The nanobody in this run covered a mostly helical surface of a Sphingomonadaceae protein containing the C-terminal domain of DnaA, the chromosomal replication initiator. Hydrophobic side chains lay there among acidic residues and arginines, and the binder reached them with its CDR1 and CDR3 loops. Every structure and outcome here reflects how a computational model saw the interface, and none came from an experiment.

Target sequence: MDDLFPTQQIDRYASPQSLAEVTRAPVEVCKLIFEMGGCREGVEIIRSNARDMIVCEQRHAISWVARNYIGATFEQIGRALNLDHSVIVRSYARARLLRKMDPDFVDMSDRLSASVRRGTVQRTAARRGRL

Starting nanobody: QVQLVESGGGLVQAGGSLRLSCAASRRTRYLKSMAWFRQAPGKEREFVAKIGWDDGSTTYGDSVKGRFTISRDKGKNTVYLQMDSLKPEDTAVYYCAAALLASENVEEEEYDYWGQGTQVTVSS

Backbone model:
């Protein structure tokens, strides 16, 4: 009797939930990656081996926000970003330095941390007025 | 810190055209998109148009689709709004905005930097 349940390939870039399922990373960390990347191509670049300064700094910001505002472990962040946890330790340290010295990085990482809080409120509470 | 300065507003007759410009004082390296919003007296601020900074992708509000065109010049750190077939209901203060995160959402809360606005008045 043939198997009637075909194999499904999970598209890890379809949503934060799909990425979290494949990587076993917290869905909240995967949401940060999607917020920063904005689209499939952006998320793919962030999780790639690209060494562009801006992409690296985005990974640093994601690592810092995930540690401080989500409480994710460096291993969990590493699974979400497709990086070894030792790289995440260095990214976190680099983010702390950038936050002391680079106002653009502060603005970007603060905006990213704010998206965590807004997402939590919208998912669990009635919508608030805009403006 | 990035400062956005709008220009090109003014008084125009219905059916006319205006071109708004918004210059950034400097480019932040994390810029994801720029947008135009507008606010008529006594009304809530309304999304008009947005452009993805890197890919040039555009989104328009329903009330302006087909009449307005957003564009950008990355070399000049400038976004433009070409407004054609203007109507009295287009009368508003027009605001430029810029975002550091990518989002399909066009809510005000997604934009991190705002200009002071430029008045557009369309007489009947």
């Amino acid at each position: 009797m043939d198997d009637l349940f075909p194999t499904q390939q999970i598209d890890r870039y379809a949503s934060p939930q799909s990425l979290a399922e494949v990587t076993r990373a917290p869905v909240e960390v995967c949401k940060l990656i999607f917020e920063m990347g904005g689209c499939r191509e952006g998320v793919e670049i962030i999780r790639s081996n690209a060494r562009d300064m801006i992409v690296c700094e985005q990974r640093h910001a994601i690592s810092w926000v995930a540690r401080n505002y989500i409480g994710a472990t460096f291993e969990q962040i590493g699974r979400a970003l497709n990086l070894d946890h030792s790289v995440i330790v260095r990214s976190y340290a680099r983010a702390r330095l950038l936050r002391k010295m680079d106002p653009d990085f502060v603005d970007m990482s603060d905006r990213l941390s704010a998206s965590v809080r807004r997402g939590t409120v919208q998912r669990t509470a009635a919508r608030r007025g805009r403006l | 810190q990035v400062q956005l300065v709008e220009s090109g507003g003014g008084l125009v007759q219905a059916g006319g055209s205006l071109r708004l410009s918004c210059a950034a004082s400097r480019r932040t390296r994390y810029l994801k998109s720029m947008a135009w919003f507008r606010q008529a007296p006594g009304k809530e601020r309304e999304f008009v148009a947005k452009i993805g900074w890197d890919d040039g992708s555009t989104t328009y509000g329903d009330s302006v689709k087909g009449r307005f065109t957003i564009s950008r010049d990355k070399g000049k750190n400038t976004v433009y709004l070409q407004m054609d077939s203007l109507k009295p209901e287009d009368t508003a203060v027009y605001y430029c905005a810029a975002a550091l995160l990518a989002s399909e959402n066009v809510e005000e809360e997604e934009y991190d930097y705002w200009g002071q606005g430029t008045q557009v008045t369309v007489s009947s």

Residues are numbered sequentially along each chain, without an antibody numbering scheme. Each round made a substitution in the reference, the best binder so far, which was initially the starting nanobody.

Round 1 tested E110Y in CDR3. The glutamate formed salt bridges with target R111 and R118 but lay near the like charge of target E35. The substitution had a neutral influence on predicted binding. The tyrosine only grazed E35 and R111, and binder A102 lost contact with target G38. Relief from repulsion may have offset the lost salt bridges.

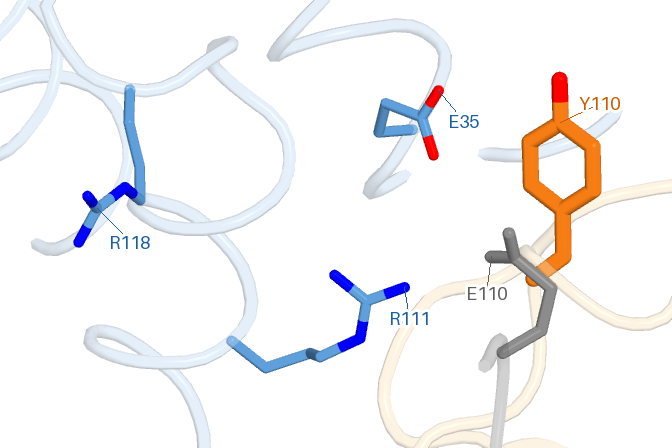
E110Y with target E35, R111 and R118, showing the old side chain in gray, the new one in orange and target residues in blue. Each close-up shows one of several predicted models, with close polar atoms joined by dashes; some don't hold up in repeat predictions, and the text doesn't count them.

Round 2 brought R29N to CDR1, where the arginine rested on target I54 and paired with target E57 and D102. This did essentially nothing to modelled binding. In a shifted pose, the asparagine kept only the I54 contact, while binder L100 gained target R111 and binder L101 lost target M36. The arginine's salt bridges were apparently dispensable.

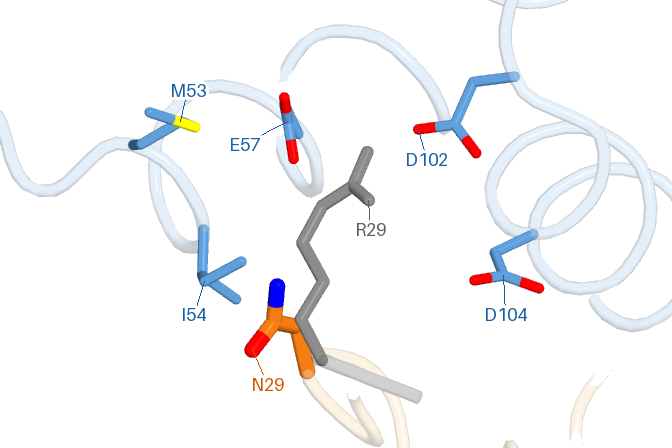
R29N with target M53, I54, E57, D102 and D104.

Round 3 tried Y30S next door. The tyrosine packed against target I54, E57, D104, F105 and M108 and hydrogen-bonded to E57. Predicted affinity stood far below that of the reference. No reliable pose emerged, probably because serine was too small to fill the space between these helical residues.

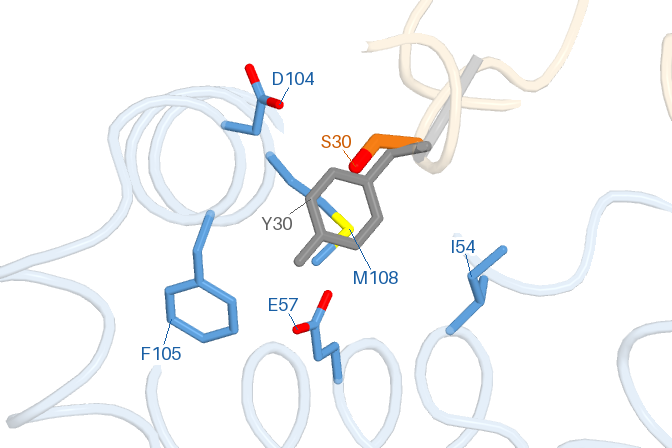
Y30S with target I54, E57, D104, F105 and M108.

Round 4 made E110D, shortening the acid that lay by target E35, R111 and R118. The binder's computed hold on the target was about the same. Aspartate kept both salt bridges and no longer crowded E35, but that brought no evident advantage.

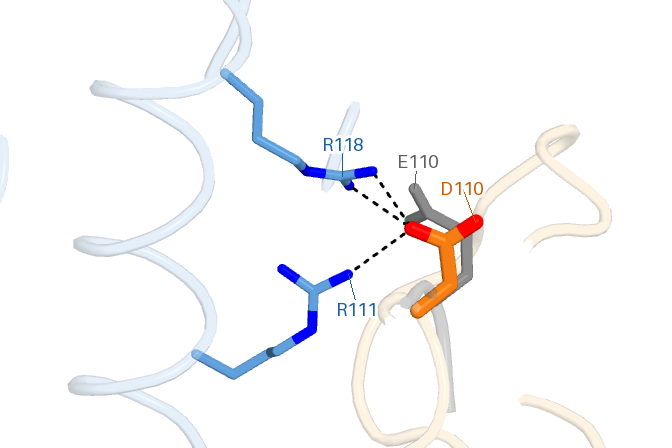
E110D with target R111 and R118.

In round 5, Y30K replaced the ring lying against target I54, F105 and M108 with a flexible, positive chain. Predicted affinity was sharply reduced. The model found no convincing pose, suggesting that a charge complementary to nearby target E57 and D104 could not replace aromatic packing.

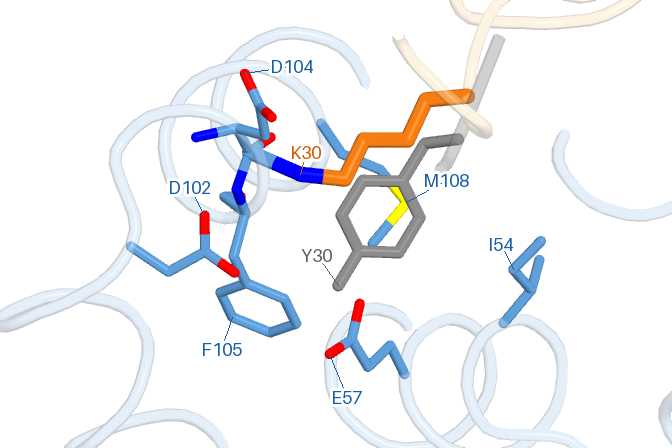
Y30K with target I54, E57, D102, D104, F105 and M108.

Round 6 introduced T28N in CDR1, where the threonine only brushed target D104. The substitution favored binding in the model. The pose shifted, the asparagine settled against D104, and binder E109 gained a backbone hydrogen bond to target R111. An amide reaches farther than threonine's hydroxyl and can donate hydrogen bonds, which plausibly suited the aspartate. T28N was carried forward into the new reference.

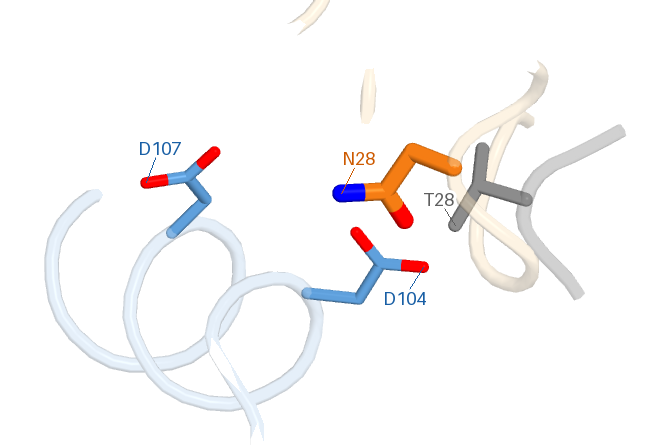
T28N with target D104 and D107.

Round 7 tested V106L at a CDR3 position with no lasting target contact. Predicted binding was essentially unaffected. The leucine also stayed off the target, although in the shifted pose binder R29 paired with target D104 and binder A102 formed a backbone hydrogen bond with target E35. These additions brought no net benefit.

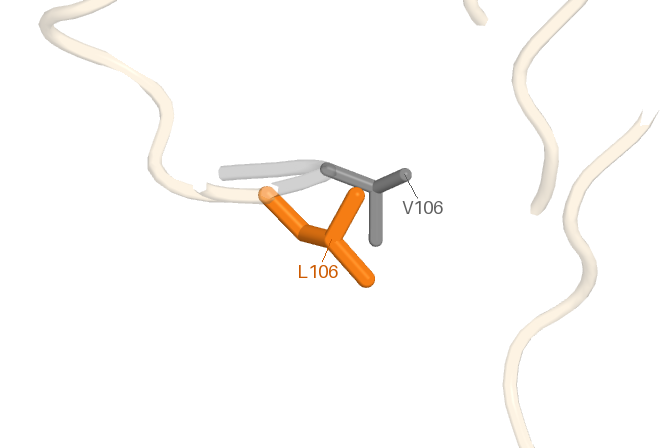
V106L, with no target residue close enough to draw.

Round 8 tried Y30R, exchanging the tyrosine's hydrophobic contacts and its hydrogen bond to target E57 for a long, basic side chain. Modelled affinity fell far below that of the reference. As with serine and lysine, no dependable pose was found, so size and hydrogen-bonding ability seemed insufficient without the ring.

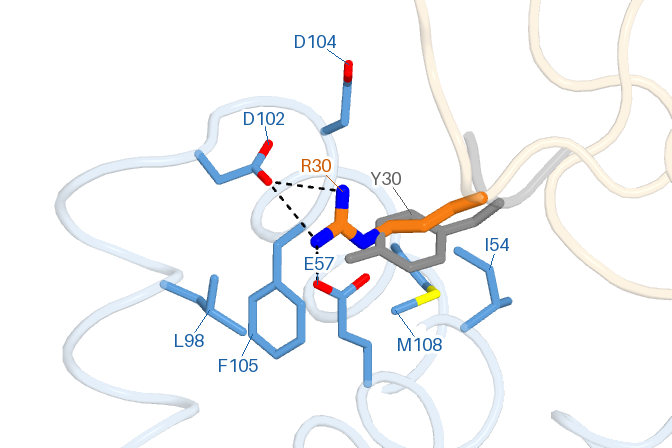
Y30R with target I54, E57, L98, D102, D104, F105 and M108.

Round 9 made L101T in CDR3, where the leucine lay against target M36, R111 and L112. The binder's predicted grip was about unchanged. Threonine gave up M36 and L112, kept R111, and both touched and hydrogen-bonded to target E35, while binder A102 gained a backbone bond to E35. Polar contacts apparently made up for the lost hydrophobic packing.

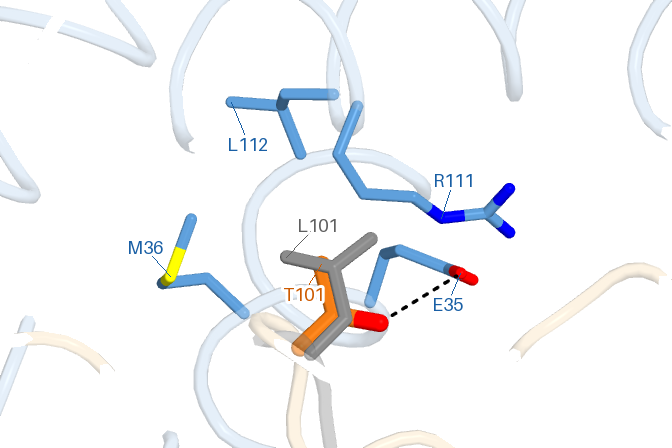
L101T with target E35, M36, R111 and L112.

Round 10 tested Y30W, enlarging the ring that sat among target I54, E57, D104, F105 and M108. Computed affinity was reduced. In a shifted pose, tryptophan kept E57, D104 and M108 and reached target Q58, but lost I54, F105 and the hydrogen bond to E57. Binder E109 also lost its bond to target R111. The milder penalty than with serine, lysine or arginine suggested that an aromatic ring helped, with tyrosine the better fit.

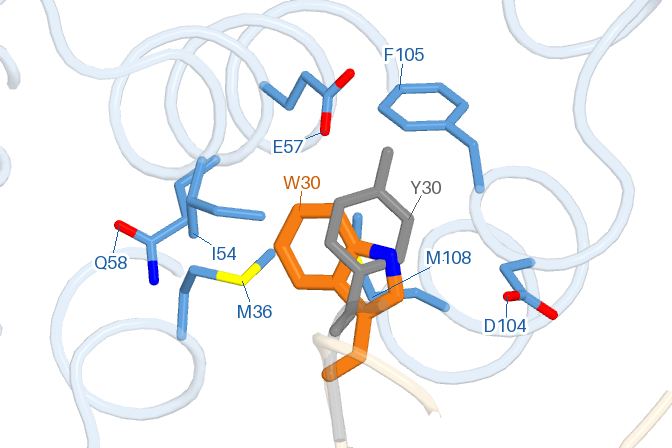
Y30W with target M36, I54, E57, Q58, D104, F105 and M108.

Round 11 introduced E104V in CDR3, where the binder's glutamate only skimmed target G38. The substitution favored predicted binding. The valine made no stable contact itself, but binder L101 now packed on target E35, and binder A102 bonded backbone to backbone with E35 and touched target G37. Binder E110 lost its salt bridge to target R111. Removing a negative charge may have let the loop settle beside the acidic E35. E104V joined T28N in the reference.

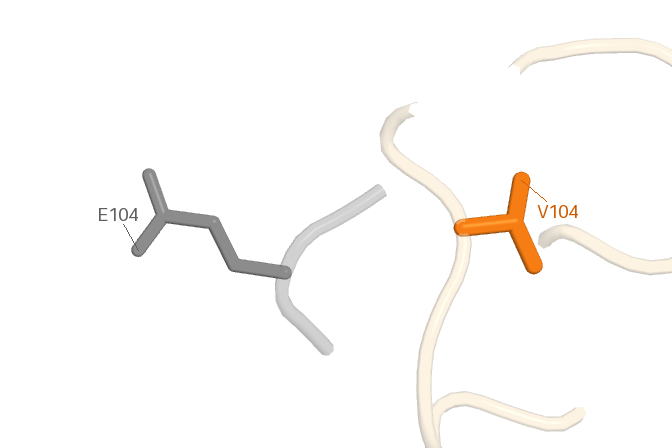
E104V, with the old binder laid onto the new pose and no target residue close enough to draw.

Round 12 tried E107G, removing a CDR3 side chain that made only glancing contact with target G129. This reduced modelled binding. The glycine had no steady partner, the pose shifted, and binder E110 came near the like charge of target E35. Binder S103 also lost the packing and hydrogen bonds it made with E35 in the reference. Glycine's flexibility may have loosened the loop.

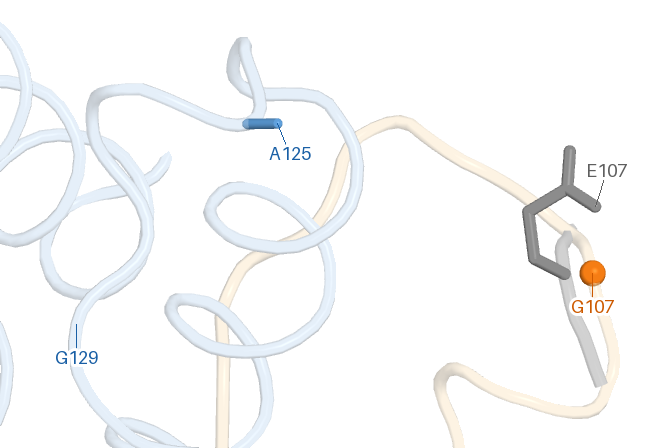
E107G with target A125 and G129.

Round 13 made Y111F, taking the hydroxyl from a CDR3 tyrosine that lightly touched target R111. Predicted affinity stood below that of the reference. The phenylalanine made no lasting contact and the pose moved, again separating binder S103 from target E35 and bringing binder E110 close to that acid. The hydroxyl may have supported the loop's shape, although the contacts did not show how.

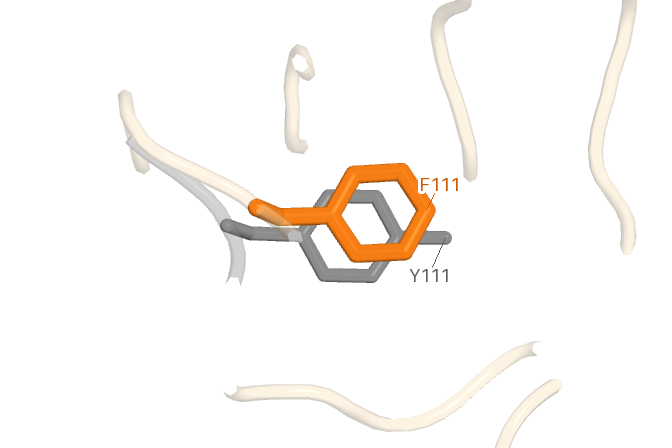
Y111F, with no target residue close enough to draw.

Round 14 repeated V106L, now alongside E104V, with the valine at binder position 106 still clear of the target. The binder's computed hold was weaker. Leucine also made no steady contact, but the pose shifted. Binder L101 and A102 lost their packing on target E35 and G37, respectively, and binder S103 lost its backbone bond to E35. A new hydrogen bond from binder K32 to the backbone of target M36 did not compensate. A substitution tolerated in round 7 thus seemed to disturb the loop once E104V was present.

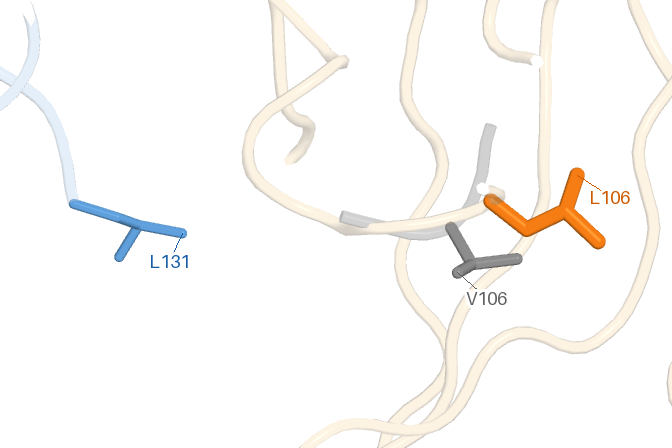
V106L with target L131.

Round 15 tested S103T in CDR3. The serine packed on target E35 and hydrogen-bonded to it, including backbone to backbone. Predicted affinity dropped. Threonine kept none of these contacts, and in the shifted pose binder A102 left target G37 and binder E110 left target R118, although binder K32 again bonded to target M36. The added methyl group probably did not fit so close an approach.

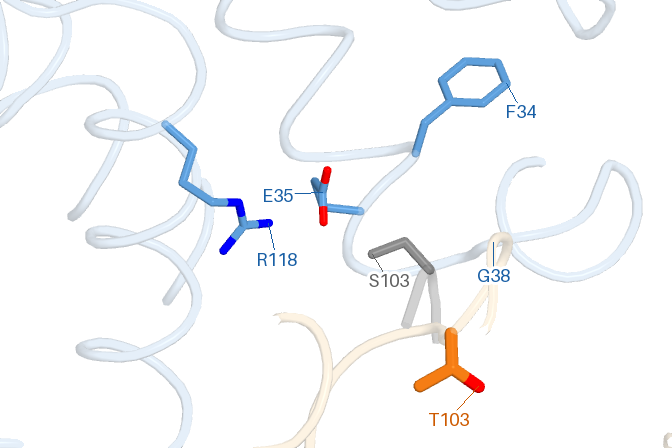
S103T with target F34, E35, G38 and R118.

The best design overall carried T28N and E104V. It was predicted to bind far better than the starting nanobody, with moderate confidence in the modelled interface.

Final nanobody: QVQLVESGGGLVQAGGSLRLSCAASRRNRYLKSMAWFRQAPGKEREFVAKIGWDDGSTTYGDSVKGRFTISRDKGKNTVYLQMDSLKPEDTAVYYCAAALLASVNVEEEEYDYWGQGTQVTVSS

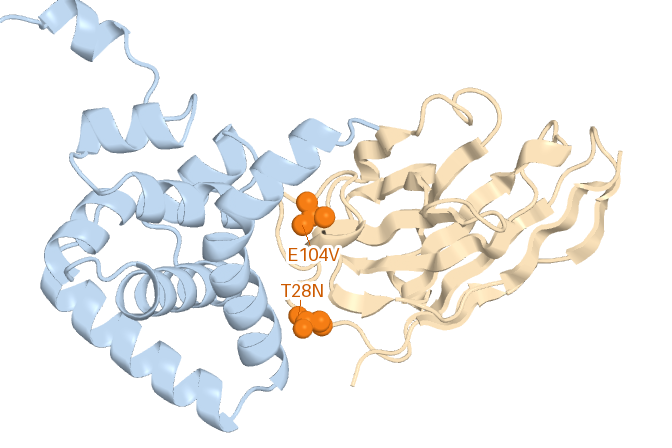
The whole final complex, with the target in pale blue, the binder in pale orange and the side chains that differ from the start as orange spheres.

The predictions favored a binder anchored by tyrosine at position 30, packed against target I54, F105 and M108 and hydrogen-bonded to target E57. Asparagine suited binder position 28, where in the final model it hydrogen-bonded to target D104. In CDR3, they favored A102 and a small serine at 103 lying along the backbone of target E35, with valine preferred over glutamate at 104. Binder R26, L100, D112 and Y113 also contacted the target but were never varied, while positions 29, 101 and 110 tolerated the substitutions tried.

The changes to avoid, by these predictions, were small or basic residues at binder position 30 and, less severely, tryptophan. Once V104 was in place, the same went for S103T, V106L, E107G and Y111F, each of which cost the loop contacts with target E35, even when the substituted residue itself hardly met the target.